# Nanobody design against a Pseudomonas carrier domain

The target was a carrier domain-containing protein from Pseudomonas.

Target sequence: MVSSLERVEIEREVIEILSGSLMQSDRLIGSDSQLVKDLYVDSIVLIEMILELNERFGIELFEVEVAEWKTVREICRSVESCIVQKL

Starting nanobody, numbered sequentially like the target: QVQLQESGGGLVQAGGSLRLSCAASGRTSNLSLMGWFRQAPGKEREFVAAVKVGDGNTYNADSVKGRFTISRDNAKNTVSLQMNSLKPEDTAVYYCAAVSIDPRGNRLGLYWGQGTQVTVSS

Computed backbone of the complex, before any changes:
């Protein structure tokens, strides 16, 4: 179980990684941002983001058998879940 | 929503070749990318190669460029990885991966196969 402070830090780091991967985005990225409609994440960008998230958090998002995401918040929840499984 | 099944792994001598296949089933009309990752014992899973469904562009990790060729059969939702000039460091479990983008415009899916063992002996 992660604390509210840890959750905020996870969100900040996920947004930082996503912002770096979307170099041409000049929009504010928030937890409610929609990956496809708002941020235009494509499949290659998604793969790059997953690799960076794995490295940054010391996790394996690939161990989540199925991941289906609409928003940044949903990615953050998947990261939280992987972190909890490692504890 | 999408199931992936790998095949074609096995034991091969260094310098040899092997062809992996991955078949996608289920709700495959939304597939945007198919590809391969691998994981050697004691190492992190790493990207190997991918092909975009729409434009057919391919992407390869530097470690396999010139030796591995990814291809996709559009009609059958099957991706293949032709592995030539194999080296012992290519020994790993190879996992098929797929990304879908919901045509309603707002949901990404990421799917994995169970993996197939490739062992390259010297």
């Amino acid at each position: 179980m992660v604390s509210s402070l840890e959750r905020v830090e996870i969100e900040r780091e996920v947004i930082e990684i996503l912002s770096g991967s979307l170099m041409q985005s000049d929009r504010l990225i928030g937890s409610d941002s929609q990956l496809v409609k708002d941020l235009y994440v494509d499949s290659i960008v998604l793969i790059e983001m997953i690799l960076e998230l794995n490295e940054r958090f010391g996790i394996e998002l690939f161990e989540v058998e199925v991941a289906e995401w609409k928003t940044v918040r949903e990615i953050c929840r998947s990261v939280e879940s992987c972190i909890v499984q490692k504890l | 929503q999408v199931q992936l099944q790998e095949s074609g792994g096995g034991l091969v001598q260094a310098g040899g070749s092997l062809r992996l296949s991955c078949a996608a089933s289920g709700r495959t009309s939304n597939l945007s990318l198919m590809g391969w990752f691998r994981q050697a014992p004691g190492k992190e899973r790493e990207f190997v190669a991918a092909v975009k469904v729409g434009d057919g562009n391919t992407y390869n990790a530097d470690s396999v460029k010139g030796r591995f060729t990814i291809s996709r059969d559009n009609a059958k939702n099957t991706v293949s990885l032709q592995m030539n000039s194999l080296k012992p460091e290519d020994t790993a479990v190879y996992y098929c991966a797929a990304v879908s983008i919901d045509p309603r415009g707002n949901r990404l899916g990421l799917y994995w196969g169970q993996g197939t063992q490739v062992t390259v002996s010297s």

All structures and binding outcomes here were computed, and none was measured in an assay.

## CDR3 and its neighbouring loops

The first design, L33M/V99W/Y111F, was far inferior to the starting nanobody by the score. CDR1 Leu33 had rested on the target's Ser43 and Ile44, CDR3 Val99 on its Ser43 and Leu46, and CDR3 Tyr111 had hydrogen-bonded to its Glu68. The variant could not be placed reliably. Tryptophan may have crowded the helix, and phenylalanine lacks the bonding hydroxyl, but neither effect was isolated.

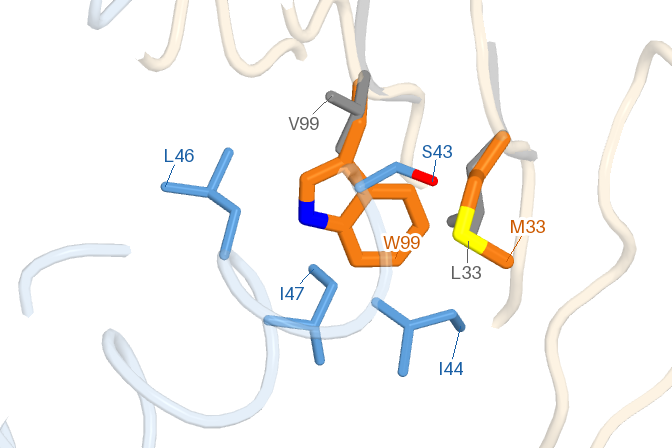
V99W and L33M laid onto the parent's pose near target Ser43, Ile44, Leu46 and Ile47, with old side chains gray, new ones orange and the target blue. Dashes in these pictures mark polar contacts in a single prediction; some don't hold up in repeat predictions, and the text doesn't count them.

With R107S/L108V in CDR3, predicted affinity was higher, and this became the parent. Serine gave up arginine's salt bridge to target Glu74 and its bond to the Glu68 backbone, while still touching Lys70. Valine reached fewer hydrophobic target residues than leucine, but packed on Leu46 and Trp69 and kept the backbone hydrogen bond to Trp69. Smaller side chains may have let the loop settle, since binder Ile101, Asn106 and Trp112 all gained contacts.

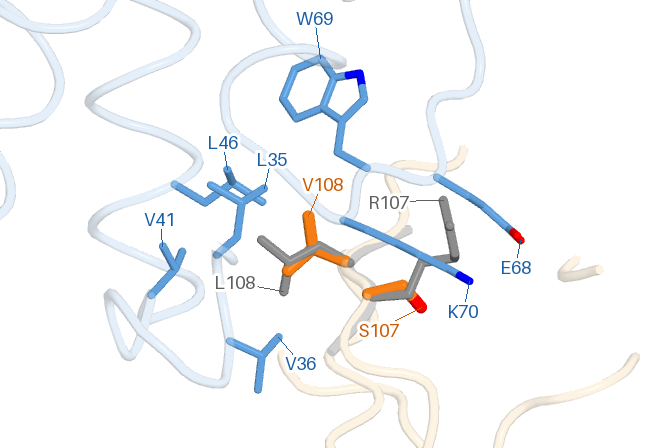
L108V and R107S with target Leu35, Leu46, Glu68, Trp69 and Lys70.

A50Y/S107L/V108A was predicted to impair binding severely, and no dependable pose emerged. CDR2 Ala50 had only grazed target Ile44, perhaps leaving little room for tyrosine. In CDR3, leucine put a greasy group by target Lys70, while alanine removed the branches that had met Leu46 and Trp69.

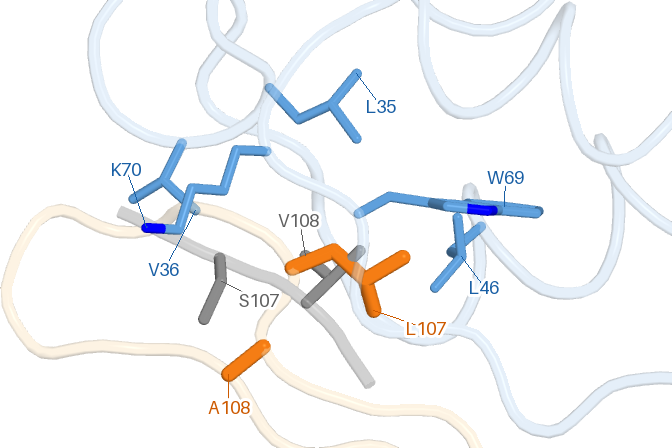
V108A and S107L overlaid on the parent's pose near target Leu46, Trp69 and Lys70.

The modelled interaction got much weaker with N106Y/V108S/L110F, all in CDR3. Asn106 had hydrogen-bonded to target Gln34 and the Lys37 backbone, and Leu110 had packed on target Leu46 and Ile50. The new arrangement was uncertain, but rings could have disrupted both fits, and serine at 108 was a poor chemical match for a hydrophobic patch.

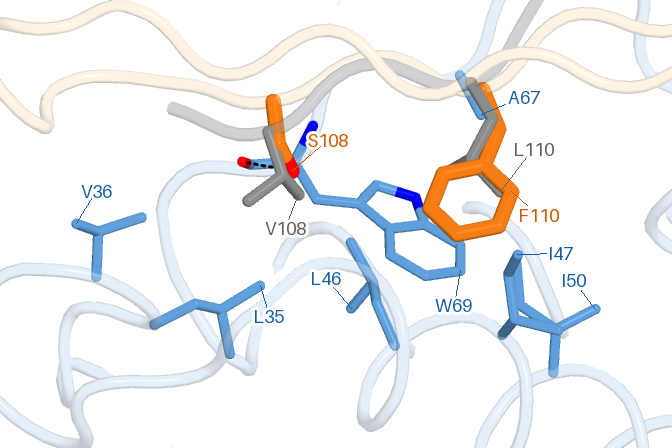
L110F and V108S with target Leu46, Ile50, Ala67 and Trp69.

S32L/G109R was far inferior by the score and gave no trustworthy complex. Leucine could not reproduce the side-chain hydrogen bond from CDR1 Ser32 to target Ser43. CDR3 Gly109 had lain lightly against target Ala67 and Glu68, where arginine might have strained the loop despite the attractive charge.

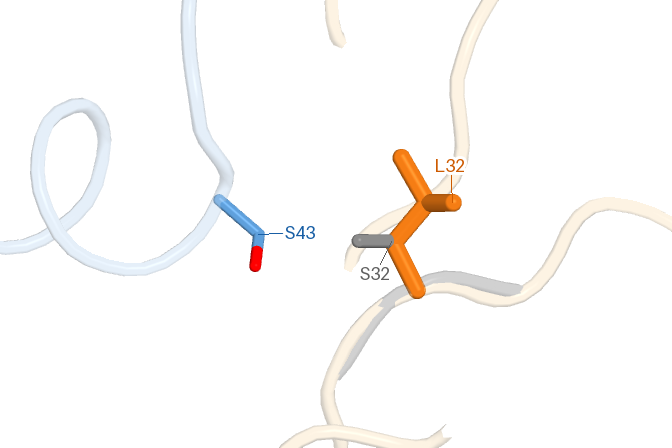
S32L superimposed on the parent's pose beside target Ser43.

Predicted affinity fell sharply with I101S/P103I/N106D in CDR3. Ile101 had covered target Val36, Asp42 and Ser43, whereas serine held no lasting contact. Neither did isoleucine at 103, where proline had brushed target Val36 and Lys37. Asp106 traded asparagine's hydrogen bonds for a salt bridge to target Lys37, which apparently could not offset the lost packing and the hydrogen bonds lost at binder Ser32 and Trp112.

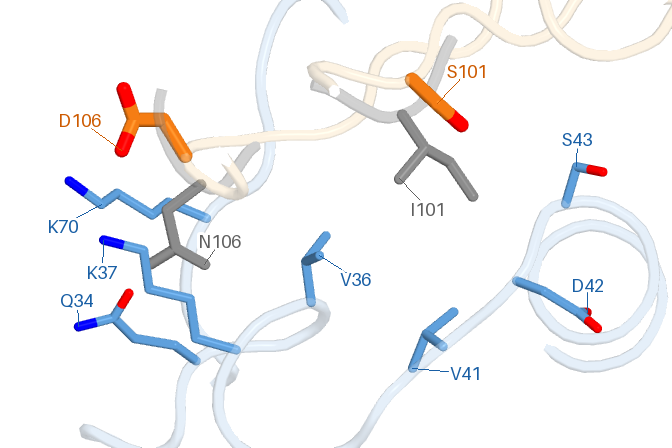
N106D and I101S with target Gln34, Val36, Lys37, Asp42 and Ser43.

N57K/V99I/R104E was predicted to improve binding and was carried forward. CDR3 Ile99 met the same target residues as valine, Ser43, Leu46 and Ile47, and its extra carbon may have filled the space better. CDR2 position 57 and CDR3 position 104 had no persistent contact before or after, so their share was unclear. Binder Arg45 also reached target Glu60, and binder Leu110 reached Val66.

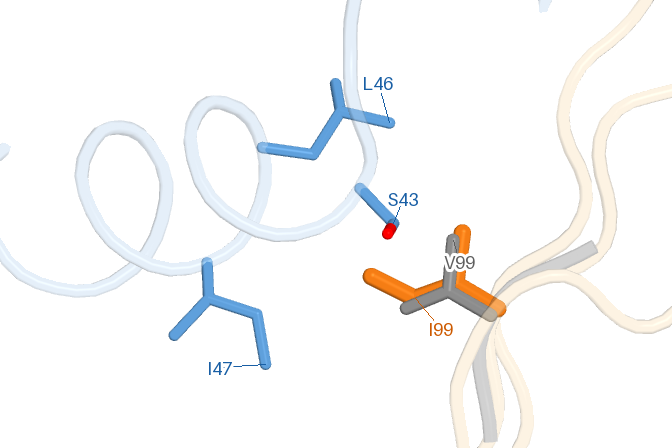
V99I against target Ser43, Leu46 and Ile47.

## The target's Ala67–Trp69 strand and Ser43 helix

For S32D/V108M/G109Y, the modelled interaction got weaker. CDR1 Asp32 kept the bond to target Ser43. In CDR3, Met108 spread beyond Leu35 and Leu46 to the target's Val36, Val41 and Asp42, and Tyr109 added a hydrogen bond to its Glu68. However, binder Ile101 lost target Asp42 and Ser43, suggesting that the added bulk displaced existing packing.

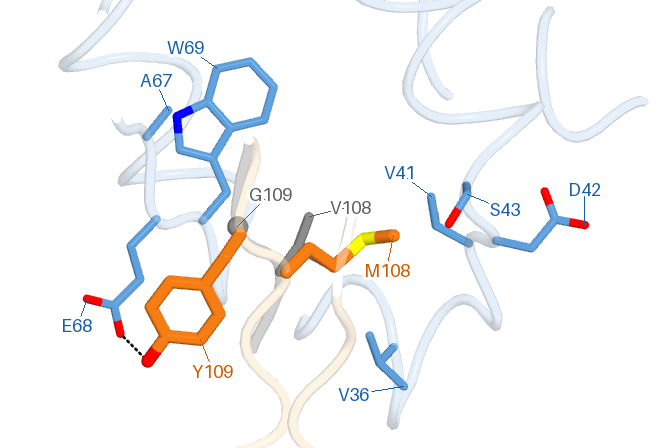
V108M and G109Y with target Val36, Val41, Asp42, Glu68 and Trp69.

D102I/Y111P in CDR3 left predicted affinity far lower, with no reliable pose. Asp102 had scarcely met target Val36, while Tyr111 had hydrogen-bonded to the backbone of target Ala67. Proline lacks both a hydroxyl and a backbone NH, and may have distorted the loop beside the strand.

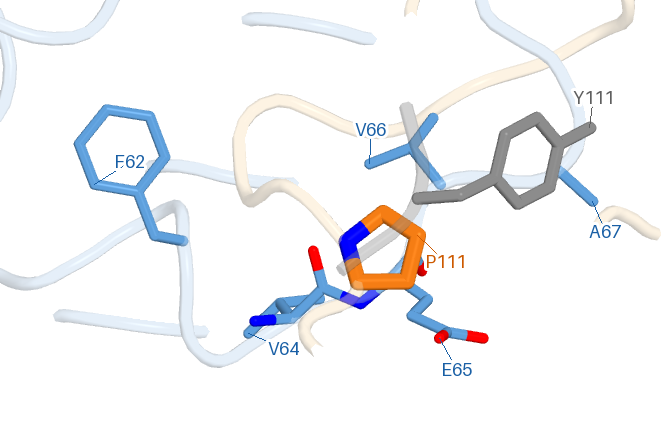
Y111P laid onto the parent's pose near target Phe62, Val66 and Ala67.

S32A/I99G/L110I was also predicted to impair binding greatly, and the binding mode was unresolved. Alanine removed the CDR1 hydroxyl that had bonded to target Ser43, and glycine removed the CDR3 side chain covering target Leu46 and Ile47. Isoleucine at 110 branches closer to the backbone than leucine, which may have spoiled its fit against target Ile50, Val66 and Trp69.

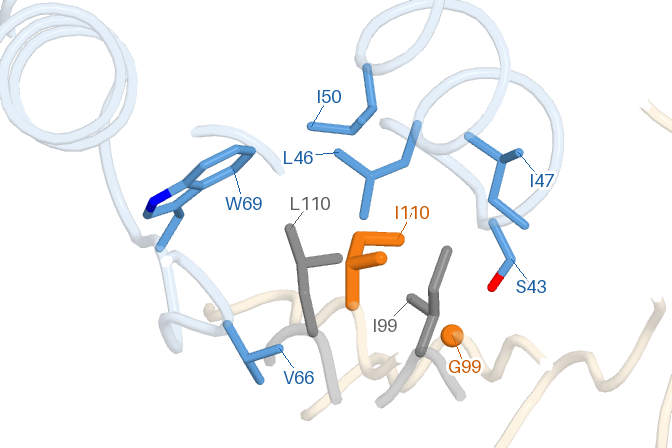
L110I and I99G with target Leu46, Ile47, Ile50, Val66 and Trp69.

Y59V/G105N was superior by the score and became the parent. CDR2 Tyr59 had packed on target Ile44, which valine hardly reached, and CDR3 position 105 only skimmed target Lys70 either way. These contacts did not explain the gain. A small shift in seating might have: binder Ser32 added a backbone bond to target Ser43, and framework Phe37 and Arg45 gained target Glu60 and Glu63, respectively, although some contacts at binder Leu33 and Leu110 were lost.

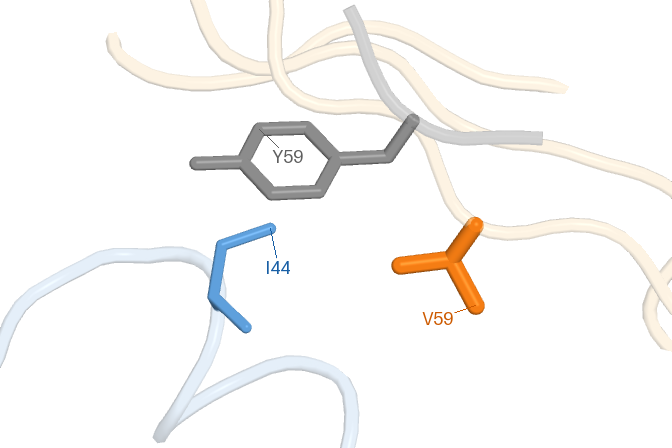
Y59V beside target Ile44.

With L33G/Y111G, the modelled interaction got far weaker. CDR1 Leu33 had packed on target Ser43 and Ile47, whereas glycine just grazed Ser43, and CDR3 position 111 lost its faint contact with target Phe62. Binder Ser32 lost a hydrogen bond, and framework Glu44 came near the like-charged target Glu60. Both glycines could also have loosened their loops.

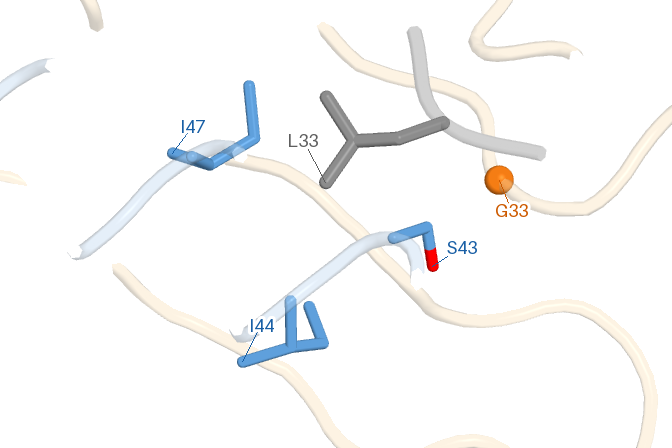
L33G with target Ser43, Ile44 and Ile47.

## The hydrophobic patch around target Leu46

V53T/V108F gave much lower predicted affinity. CDR2 position 53 had no stable contact as either residue. In CDR3, Phe108 added target Val36 and Val41 but lost both the packing and the backbone bond that valine had made with target Trp69. The ring probably pushed the loop off the strand.

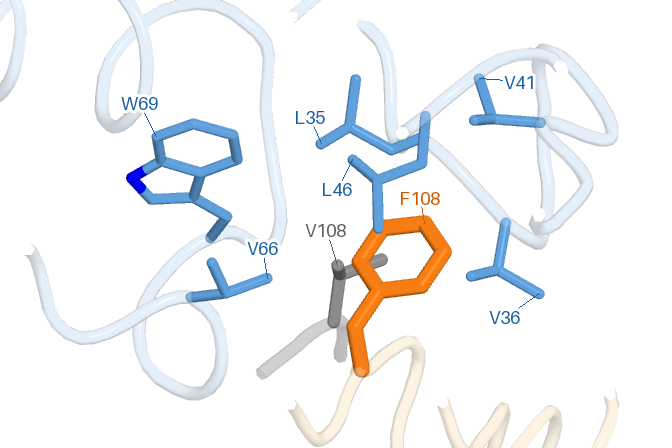
V108F with target Leu35, Val36, Val41, Leu46 and Trp69.

N105G/L110V in CDR3 was far inferior by the score. Position 105 stayed marginal to target Lys70. Leu110 had spanned target Ile50, Phe62, Ala67 and Trp69, whereas valine reached only Ile50 and Val66 and lost the backbone bond to Ala67. The shorter side chain was the likelier cause, though the glycine may have contributed.

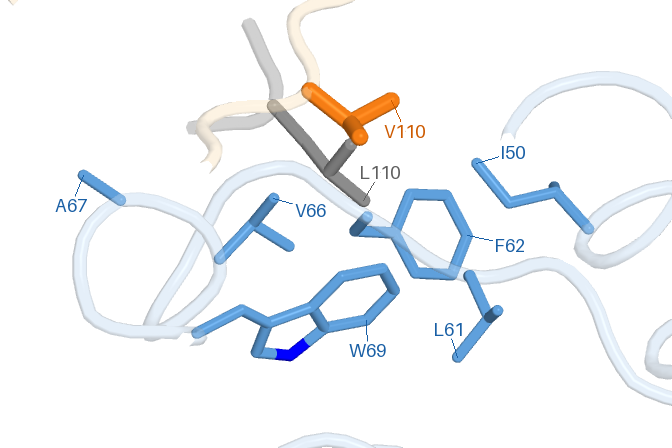
L110V with target Ile50, Phe62, Val66, Ala67 and Trp69.

I99F/V108L in CDR3 was predicted to impair binding heavily. Phe99 kept target Ser43, Leu46 and Ile47 but lost Phe62. Leu108 held target Leu46 but exchanged Leu35 and Trp69 for Val36 and Val66, giving up the backbone bond. Leucine had made that bond in the starting nanobody, so the loss probably depended on its surroundings, possibly the new ring at 99.

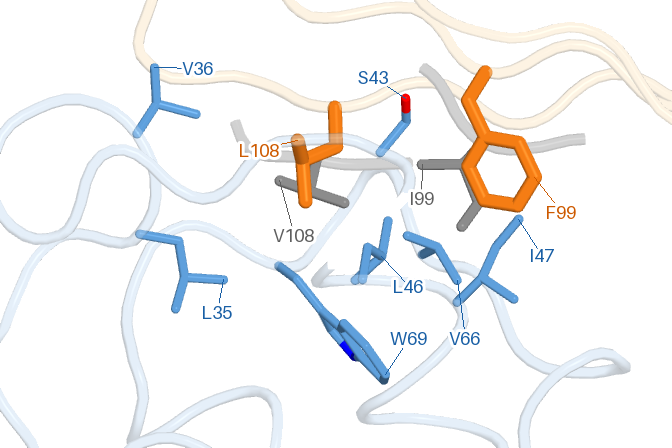
V108L and I99F with target Leu35, Leu46, Ile47, Val66 and Trp69.

Predicted affinity dropped steeply for I99V/V108E/G109S in CDR3, and no convincing pose was found. Valine at 99 had been tolerated earlier, and serine added a small side chain where glycine had brushed target Ala67. Glutamate was the main suspect, because it put a charge where Val108 had met target Leu35, Leu46 and Trp69.

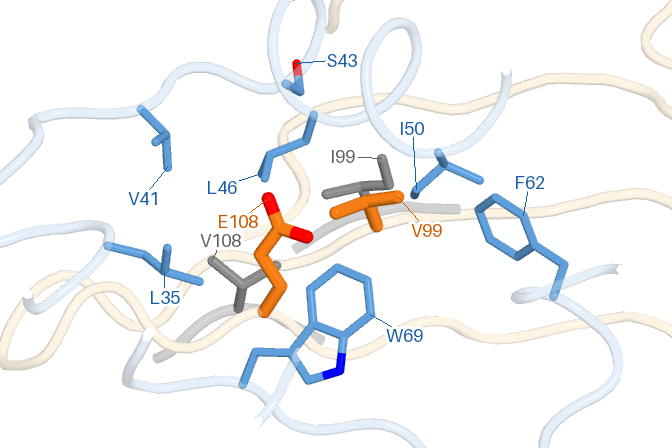
V108E and I99V overlaid on the parent's pose near target Leu35, Leu46, Phe62 and Trp69.

V53T/V108I was inferior to the parent by the score. Thr53 in CDR2 again stayed clear of the target. Ile108 preserved valine's contacts, including the backbone bond to target Trp69, and added Val36, but binder Ser32 and Ser107 each lost a hydrogen bond. Since V53T/V108F shared the threonine and fared much worse than its parent, isoleucine appeared to suit this site better than phenylalanine.

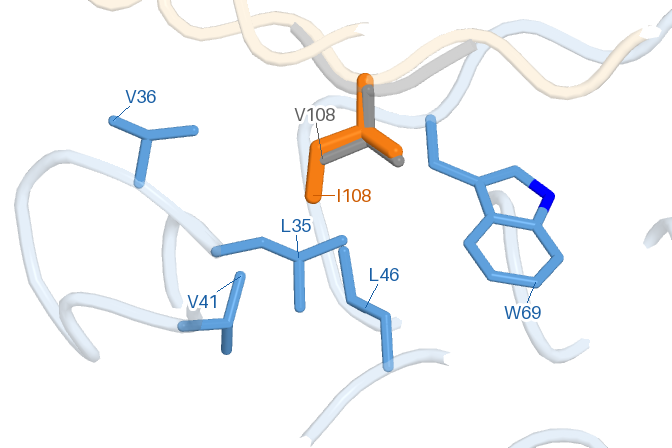
V108I with target Leu35, Val36, Val41, Leu46 and Trp69.

## The whole interface

The best design combined R107S/L108V, N57K/V99I/R104E and Y59V/G105N. Its predicted affinity was far higher than the starting nanobody's, and its interface was modelled with confidence.

Final sequence: QVQLQESGGGLVQAGGSLRLSCAASGRTSNLSLMGWFRQAPGKEREFVAAVKVGDGKTVNADSVKGRFTISRDNAKNTVSLQMNSLKPEDTAVYYCAAISIDPENNSVGLYWGQGTQVTVSS

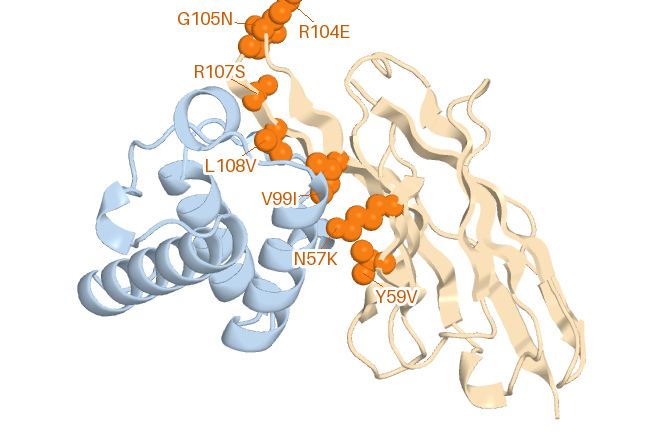
The final complex, with the target pale blue, the binder pale orange and side chains that differ from the start as orange spheres.

The predictions favored a well-fitted aliphatic CDR3: Ile99 on target Leu46, Ile47 and Phe62, Ile101 on target Val36, compact Val108 against target Leu35, Leu46 and Trp69, and Leu110 across target Ile50 and Phe62. Backbone bonds from binder positions 108 and 110 to target Trp69 and Ala67 secured the strand. Binder Leu33, Phe37, Phe47 and Trp112 extended the hydrophobic cover.

Around that core, they favored small polar residues, with binder Ser32 bonding to target Ser43, Asn106 to Gln34 and Ser107 to Glu68. Binder Lys52 and Arg45 supplied positive charges for target Asp42 and Glu63.

Most changes were tested in groups, so individual effects remained inferences. Still, the predictions argued against aromatic rings at binder positions 99, 108 and 110, polar or charged residues at 108, replacing Gly109, and stripping the side chains at 33, 99 or 101. Extra contacts did not pay when they came with losses in the existing packing or strand pairing.